The binder covered a patch of a bacterial gamma carbonic anhydrase family protein where largely nonpolar strands ran between loops and a helix, with positively charged side chains along the border. The binder was a nanobody, numbered here sequentially along its chain. All structures and binding effects below are computational predictions, not measurements.

Target sequence: MRLRSFAGKRPRFGQRVFLASTAVVVGDVELADDVSVWYGAVIRADLNEVRVGTRSNIQDNAVIHVDTDAPTHVGEDVTVGHSAILHGCRVENGALVGMHATVLNGAVVGEGSLVAAGALVPPGMQVPPGMLVAGVPAKVVRPVKDEERERVRAGLVHYLELKSRYLAEEEQEKELACLSDWEKLL

Starting nanobody: QVQLQESGGGLVQAGGSLRLSCAASGSISSDSDPGWYRQAPGKEREFVATIDDDGITYYADSVKGRFTISRDNAKNTVYLQMNSLKPEDTAVYYCAVWDFSKGNWYRVEQYWGQGTQVTVSS

Backbone model:
Amino acid sequence: MRLRSFAGKRPRFGQRVFLASTAVVVGDVELADDVSVWYGAVIRADLNEVRVGTRSNIQDNAVIHVDTDAPTHVGEDVTVGHSAILHGCRVENGALVGMHATVLNGAVVGEGSLVAAGALVPPGMQVPPGMLVAGVPAKVVRPVKDEERERVRAGLVHYLELKSRYLAEEEQEKELACLSDWEKLL
Amino acid sequence: QVQLQESGGGLVQAGGSLRLSCAASGSISSDSDPGWYRQAPGKEREFVATIDDDGITYYADSVKGRFTISRDNAKNTVYLQMNSLKPEDTAVYYCAVWDFSKGNWYRVEQYWGQGTQVTVSS
């Protein structure tokens, strides 16, 4: 795990946050309670702030960056898929950004909206709440269906359970490592 | 391969009506999501209307109440009935189909027609 201060600002964390060993977090970052940041993810708040709300997950190799006039704000219960890129944007509560999707400066992904895998949400695009968008550049496809909402909710629950298991296994590994170090002194 | 062909565009006076058709050829899933989009000169292509595989429709605010999307699955055809047309409706209208059949919303194939011009004169 690589935590770095920059320009006098350091990352801050709520309770029960999981940071994978290869995650990199730099600068003016705030991760609320029960956030998880997975392997290879990079969150770099060197030019502006990054905020990530409660129970959100930032999956493997996702990248969150900012611009001098464009912070990145991720709401509560947000899923940021594997290798997604969030750059100077806002992702509202309950939204999902699909794997390998890109959301650019000034864009807003509205509450409960879905960005399909591989989509590019161009600068300034306002995705209305509860909409599925797809393509390069992204277009509105249709409203999110109830079964899709349920699947997103189930995924959030899954990630909460999974990160709790990772935290518990890290604690067990620390205890075993301490025992092993003591045994070497014998 | 899927090919989409729009028809029904043309020149119409403000207040008039046009009906656009989009015929699909080739193999597409019955659970695909067709829609209509438009692009005015110098502007980005914008959303107009969609209809999902359950027949649920959604419209851009600018056309709500004036435009109606429908589909005929037996003919592999999607329609856009445009009533009370205004000069600001002038654009190239594109049919698109979003096909999620090979996966959930995580994986989508998109097919576009070549467009049909609609011109509304004042």

In the starting model, the nanobody's framework residues Tyr37, Arg45 and Phe47 lay against target Lys139 and Val140. CDR1 and CDR2 faced the stretch from Val141 to Lys145, while CDR3 reached across Leu132 and Ala134 toward Leu114 and the helix. Each round was compared with the parent sequence, the best design up to that point. Substituted residues always belong to the nanobody.

## Round 1: T50N/D52E/W98F/Y106W

In CDR2, Thr50 had packed against target Val141 and hydrogen-bonded to its backbone, and Asp52 had formed a salt bridge with Lys145. In CDR3, Trp98 had covered target Ala134, Gly135, Lys139 and Val141, while Tyr106 grazed Ala117. The variant ranked far worse and was dropped. It had no reliable pose, and the loss could not be assigned to any one substitution.

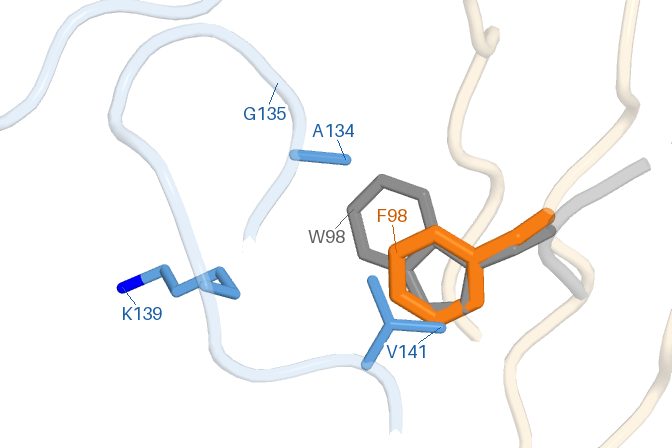
W98F beside target Ala134, Gly135, Lys139 and Val141, with the old side chain gray, the new one orange and the target's residues blue. Dashes in these pictures mark polar contacts in a single prediction; the text counts only contacts that most of the models share.

## Round 2: W98F

Here only Trp98, the ring over target Ala134, Gly135, Lys139 and Val141, was replaced. The modelled interaction got much weaker, so the parent stayed. No convincing complex emerged. With these particular neighbors, the smaller phenylalanine ring may have covered too little of the strands.

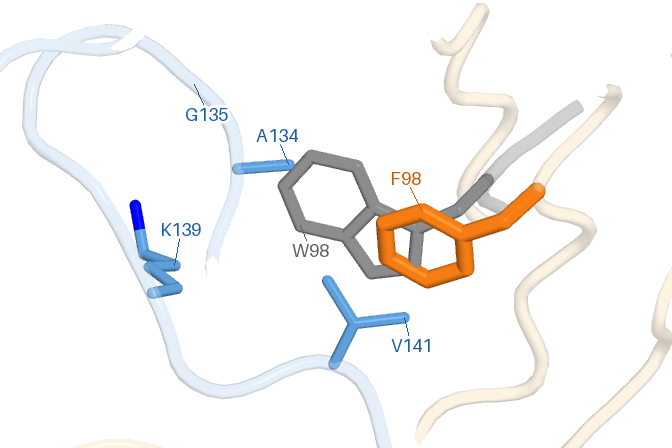
W98F with target Ala134, Gly135, Lys139 and Val141.

## Round 3: W105I

Trp105 in CDR3 had spanned target Leu96, Leu114, Glu148, Arg151 and Val152. Isoleucine was predicted to be neutral and was not adopted. It kept Leu114 and Glu148, and its backbone hydrogen-bonded to that of Ala117, which perhaps offset the lost packing.

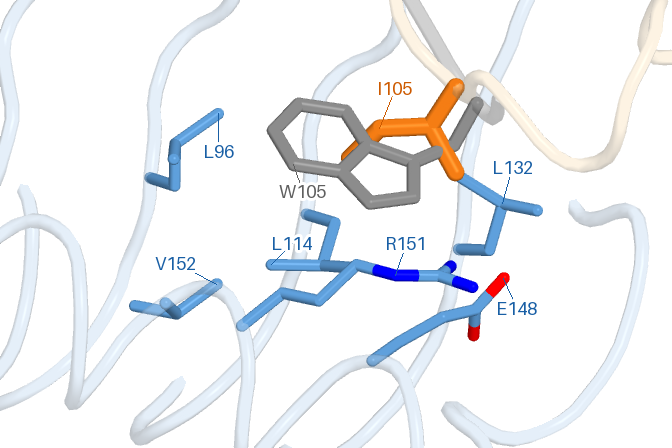
W105I among target Leu96, Leu114, Leu132, Glu148, Arg151 and Val152.

## Round 4: D52E

Asp52 had both rested against target Lys145 and paired with its charge. Glutamate was predicted to be strongly deleterious and was rejected. The pose became uncertain even though the charge was preserved, suggesting that an extra methylene put the carboxylate in the wrong place.

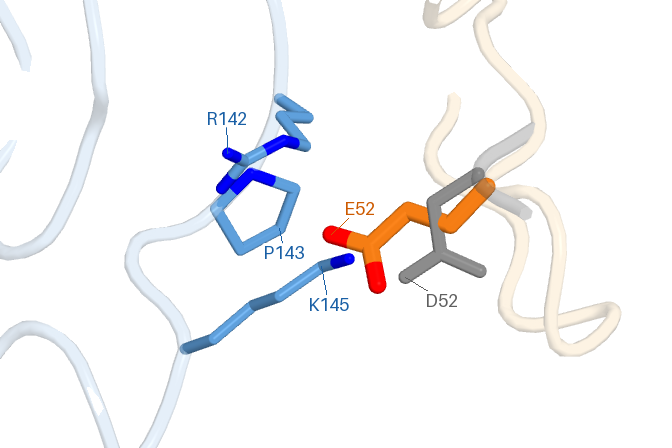
D52E, laid onto the earlier design's pose, near target Arg142, Pro143 and Lys145.

## Round 5: D52K

The same aspartate, partner of target Lys145, became lysine. This variant underperformed badly in silico and was discarded. It could not be placed with confidence, plausibly because a long, positive side chain now faced another lysine.

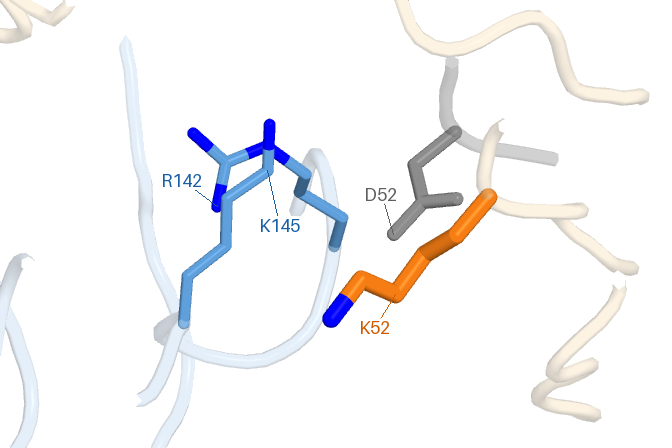
D52K near target Arg142 and Lys145.

## Round 6: D33N/Y58V/Y106V

Asp33 in CDR1 had formed a salt bridge with target Arg142, Tyr58 in CDR2 had lain on Met131 and Pro143, and Tyr106 had brushed Ala117. The combination ranked far worse, leaving the parent in place. No dependable pose was found. Losing the Tyr58 ring was a possible cause, but it was not tested separately.

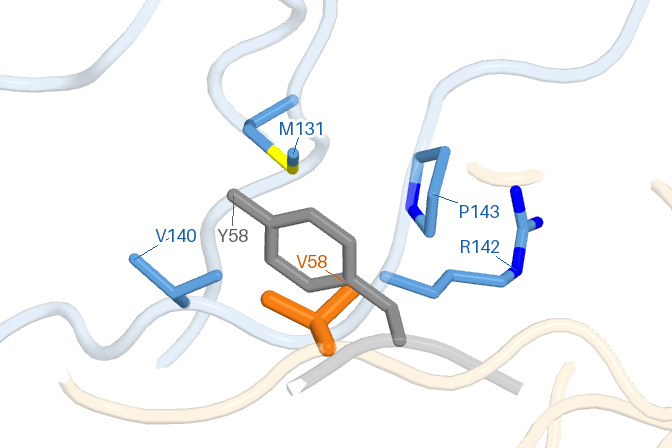
Y58V with target Met131, Val140, Arg142 and Pro143.

## Round 7: D33V

Asp33, the salt-bridge partner of target Arg142, was changed alone. Valine was predicted to boost binding, and the variant became the parent sequence. Val33 packed against target Val141, while nanobody Asp54 gained a salt bridge with Lys145 and nanobody Val108 settled on Ala134. A nonpolar group probably suited the edge of Val141 better than a carboxylate, which is costly to strip of water.

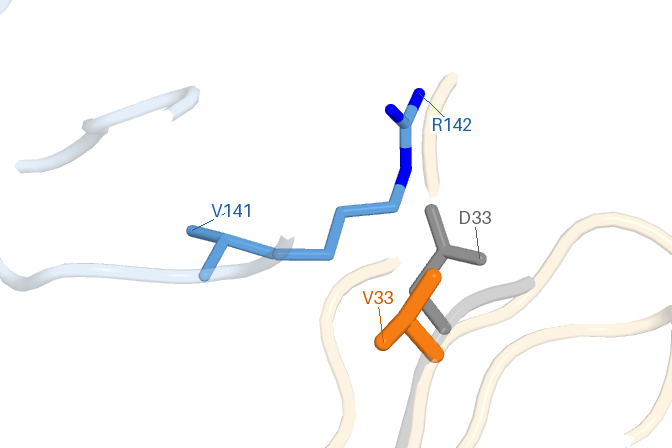
D33V beside target Val141 and Arg142.

## Round 8: T50G/F100S/W105F

Thr50 had held target Val141 by packing and a hydrogen bond, and Phe100 in CDR3 had rested on Leu132. Trp105 had touched Leu96, Leu114 and Arg151, with a backbone hydrogen bond to Ala117. Together the substitutions were predicted to diminish binding sharply, and none was kept. There was no trustworthy pose. Every side chain had shrunk, so their combined loss of packing may have been responsible.

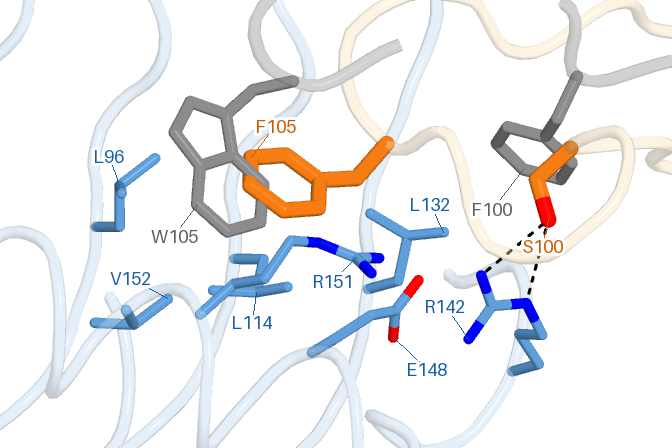
W105F and F100S with target Leu96, Leu114, Leu132 and Arg151.

## Round 9: W98F/W105I/Y106D/Q110V

In this parent, Trp98 had covered target Ala134, Lys139 and Val141, and Trp105 had lain on Leu96, Leu114 and Arg151. Tyr106 had only skimmed Ala117 and Arg151, as Gln110 had Gly135 and Val136. The variant outperformed the parent in silico, and all four substitutions were carried forward.

Phe98 retained target Ala134 and Val141. Ile105 packed on Leu114 and Leu132 and kept the backbone bond to Ala117, while Asp106 and Val110 made only glancing contact. Nanobody Phe100 gained Ala134, and framework Trp112 reached Lys139. That repacking may explain why W98F, so costly in round 2, was accommodated here, though no single substitution could be credited.

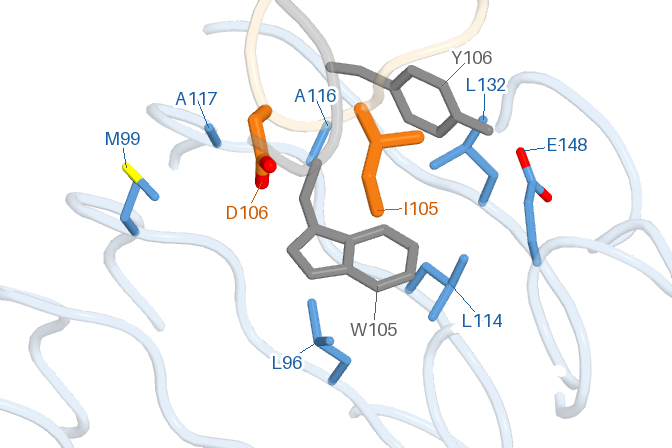
W105I and Y106D with target Met99, Leu114, Ala116, Ala117 and Leu132.

## Round 10: V33D

Val33, which had packed on target Val141, reverted to aspartate. The modelled interaction got weaker, and valine was retained. Asp33 still touched Val141 and regained its salt bridge with Arg142. As in round 7, that ion pair seemed to be worth less than a nonpolar contact.

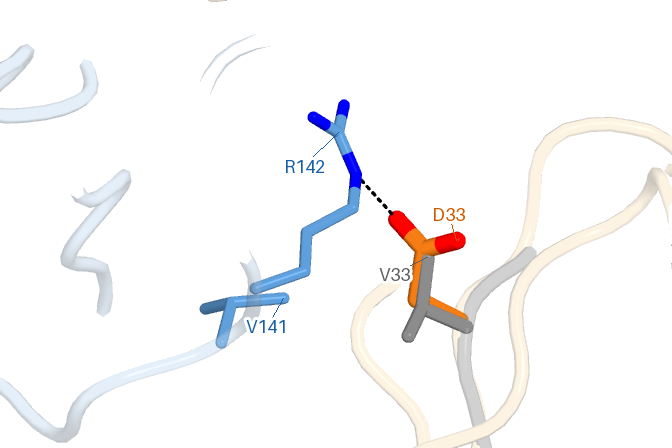
V33D beside target Val141 and Arg142.

## Round 11: D31N/S32N/K102D

Asp31 and Ser32 in CDR1 and Lys102 in CDR3 had made no lasting contact with the target. The trio was predicted to be beneficial and entered the parent sequence. The new residues made no steady contact either, and nanobody Phe100 lost target Ala134, so the contacts did not explain the gain.

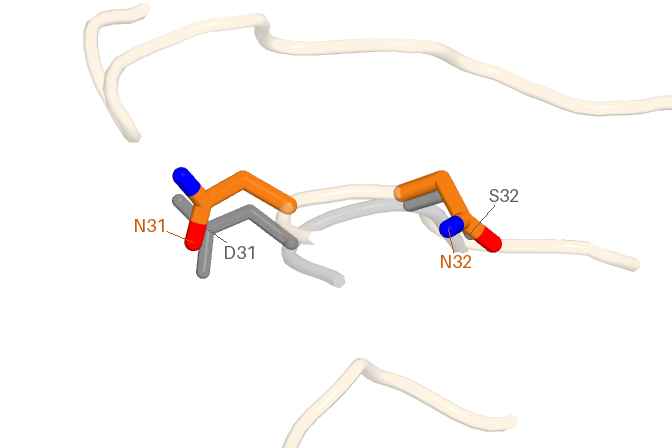
D31N and S32N, with no target residue close enough to be drawn.

## Round 12: V33S/F100S/I105V

Val33 had touched target Val141, and Phe100 had touched Leu132 and Val141. Ile105 had packed on Leu114, Ala116 and Leu132, with its backbone bonded to Ala117. The variant ranked far worse and was set aside.

Ser33 hydrogen-bonded to target Arg142, Ser100 lost steady contact, and Val105 touched Leu114, Leu132 and Glu148. The backbone bond to Ala117 shifted to nanobody Asp106. Thinner nonpolar cover over Leu132 and Val141 was a likely cause, although the substitutions were not separated.

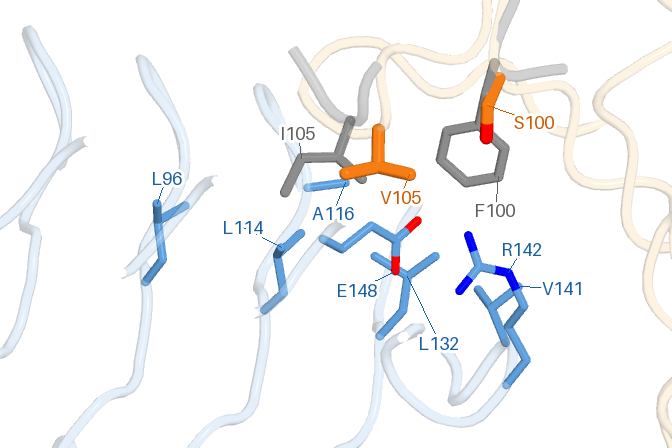
I105V and F100S with target Leu114, Ala116, Leu132, Val141 and Glu148.

## Round 13: D53E

Asp53 in CDR2 had formed a salt bridge with target Lys145. Glutamate ranked about the same, so the parent was unchanged. Glu53 reached Arg142 as well as Lys145, with no predicted benefit. This position apparently had room for a longer acid, unlike position 52.

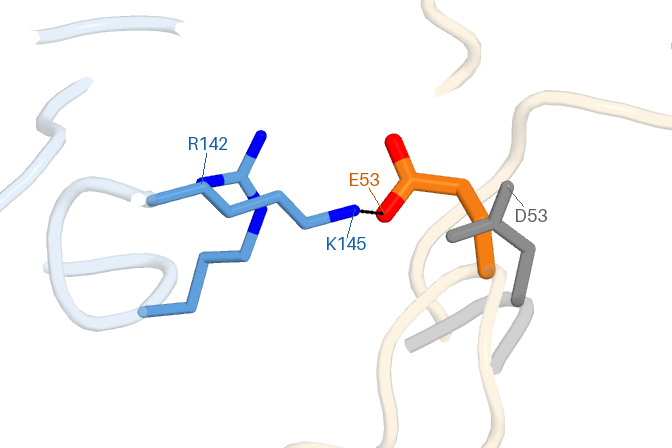
D53E near target Arg142 and Lys145.

## Round 14: T50W

Thr50 had hydrogen-bonded to the backbone of target Val141. With tryptophan the modelled interaction got far weaker, and threonine stayed. No credible pose remained. The bulky ring lacked the hydroxyl and probably crowded the strand. Asparagine and glycine had also appeared in poorly ranked variants, but only alongside other substitutions.

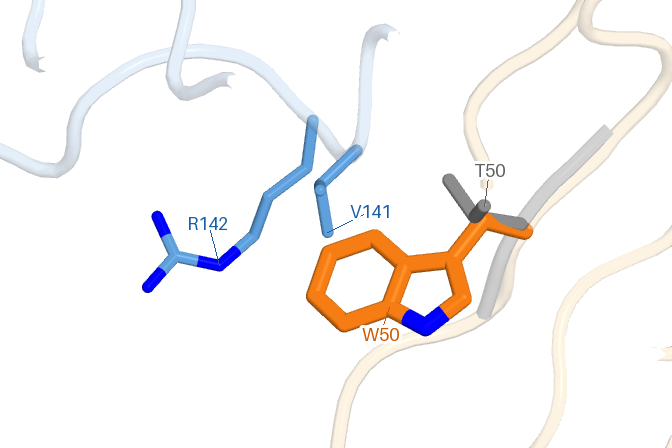
T50W, laid onto the earlier design's pose, beside target Val141 and Arg142.

## Round 15: N104T

Asn104 in CDR3 had no persistent target contact in this parent. Threonine ranked better and was carried forward. It also stayed clear of the target, but nanobody Val108 gained Ala134 while nanobody Asp106 lost Met99. The effect was probably indirect, perhaps a change in the loop's shape.

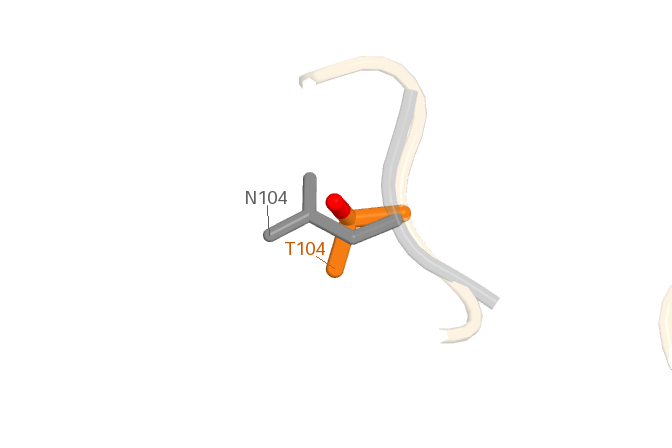
N104T, with no target residue close enough to be drawn.

## Round 16: D52N/D54T/F100Y/G103F

Asp52 and Asp54 had both paired with target Lys145, Phe100 had rested on Leu132, and Gly103 in CDR3 had grazed Arg151. The set was predicted to be highly deleterious and was not kept. Its pose was unreliable. Removing negative charge around Lys145 could account for this, but so could the added hydroxyl or ring in CDR3.

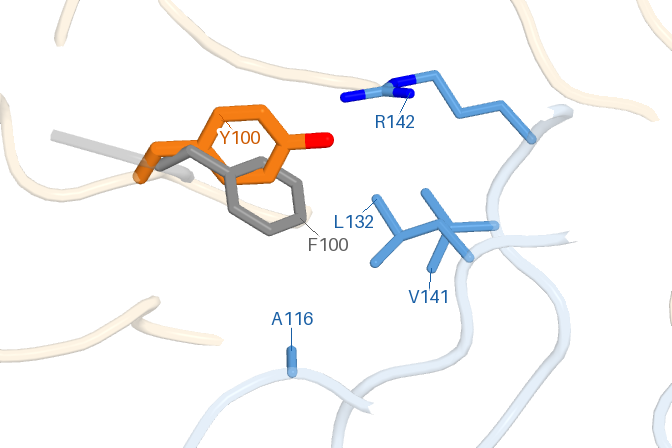
F100Y, laid onto the earlier design's pose, with target Ala116, Leu132, Val141 and Arg142.

## What the predictions favored

The best design came from round 15 and carried D31N/S32N/D33V/W98F/K102D/N104T/W105I/Y106D/Q110V. It ranked far better than the start, and its interface was predicted with confidence.

Final nanobody: QVQLQESGGGLVQAGGSLRLSCAASGSISSNNVPGWYRQAPGKEREFVATIDDDGITYYADSVKGRFTISRDNAKNTVYLQMNSLKPEDTAVYYCAVFDFSDGTIDRVEVYWGQGTQVTVSS

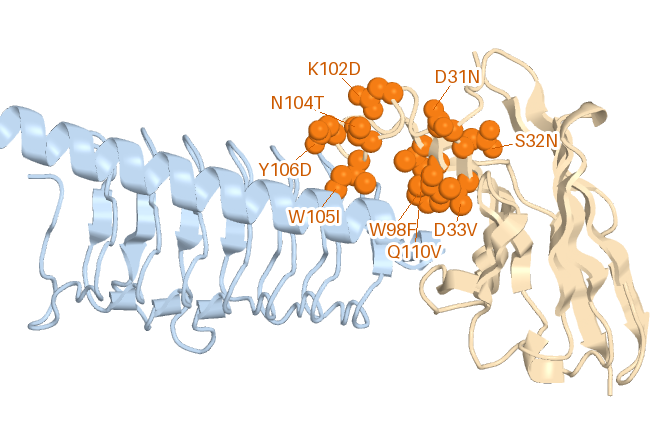
The whole final complex, with the target pale blue, the binder pale orange and side chains that differ from the start as orange spheres.

The predictions favored nonpolar cover for the target's strands: nanobody Val33 on Val141, Phe98 on Ala134 and Val141, Phe100 on Leu132, Val108 on Ala134, and Tyr58 on Met131 and Pro143. Ile105 fitted against target Leu114, Ala116 and Leu132, with its backbone bonded to Ala117, so tryptophan's bulk was unnecessary there. Nanobody Thr50 and Tyr37 hydrogen-bonded to the backbone of target Val141 and Val140, supported by framework Arg45, Phe47 and Trp112.

Target Lys145 was met by nanobody Asp52, Asp53 and Asp54. The models preferred the short aspartate at position 52 and accepted either acid at 53. They argued against a longer or positive side chain at 52, a bulky ring at 50, and giving up Val33 for a salt bridge with target Arg142. Shrinking several packing residues at once was risky, and phenylalanine at 98 was tolerated only together with other substitutions.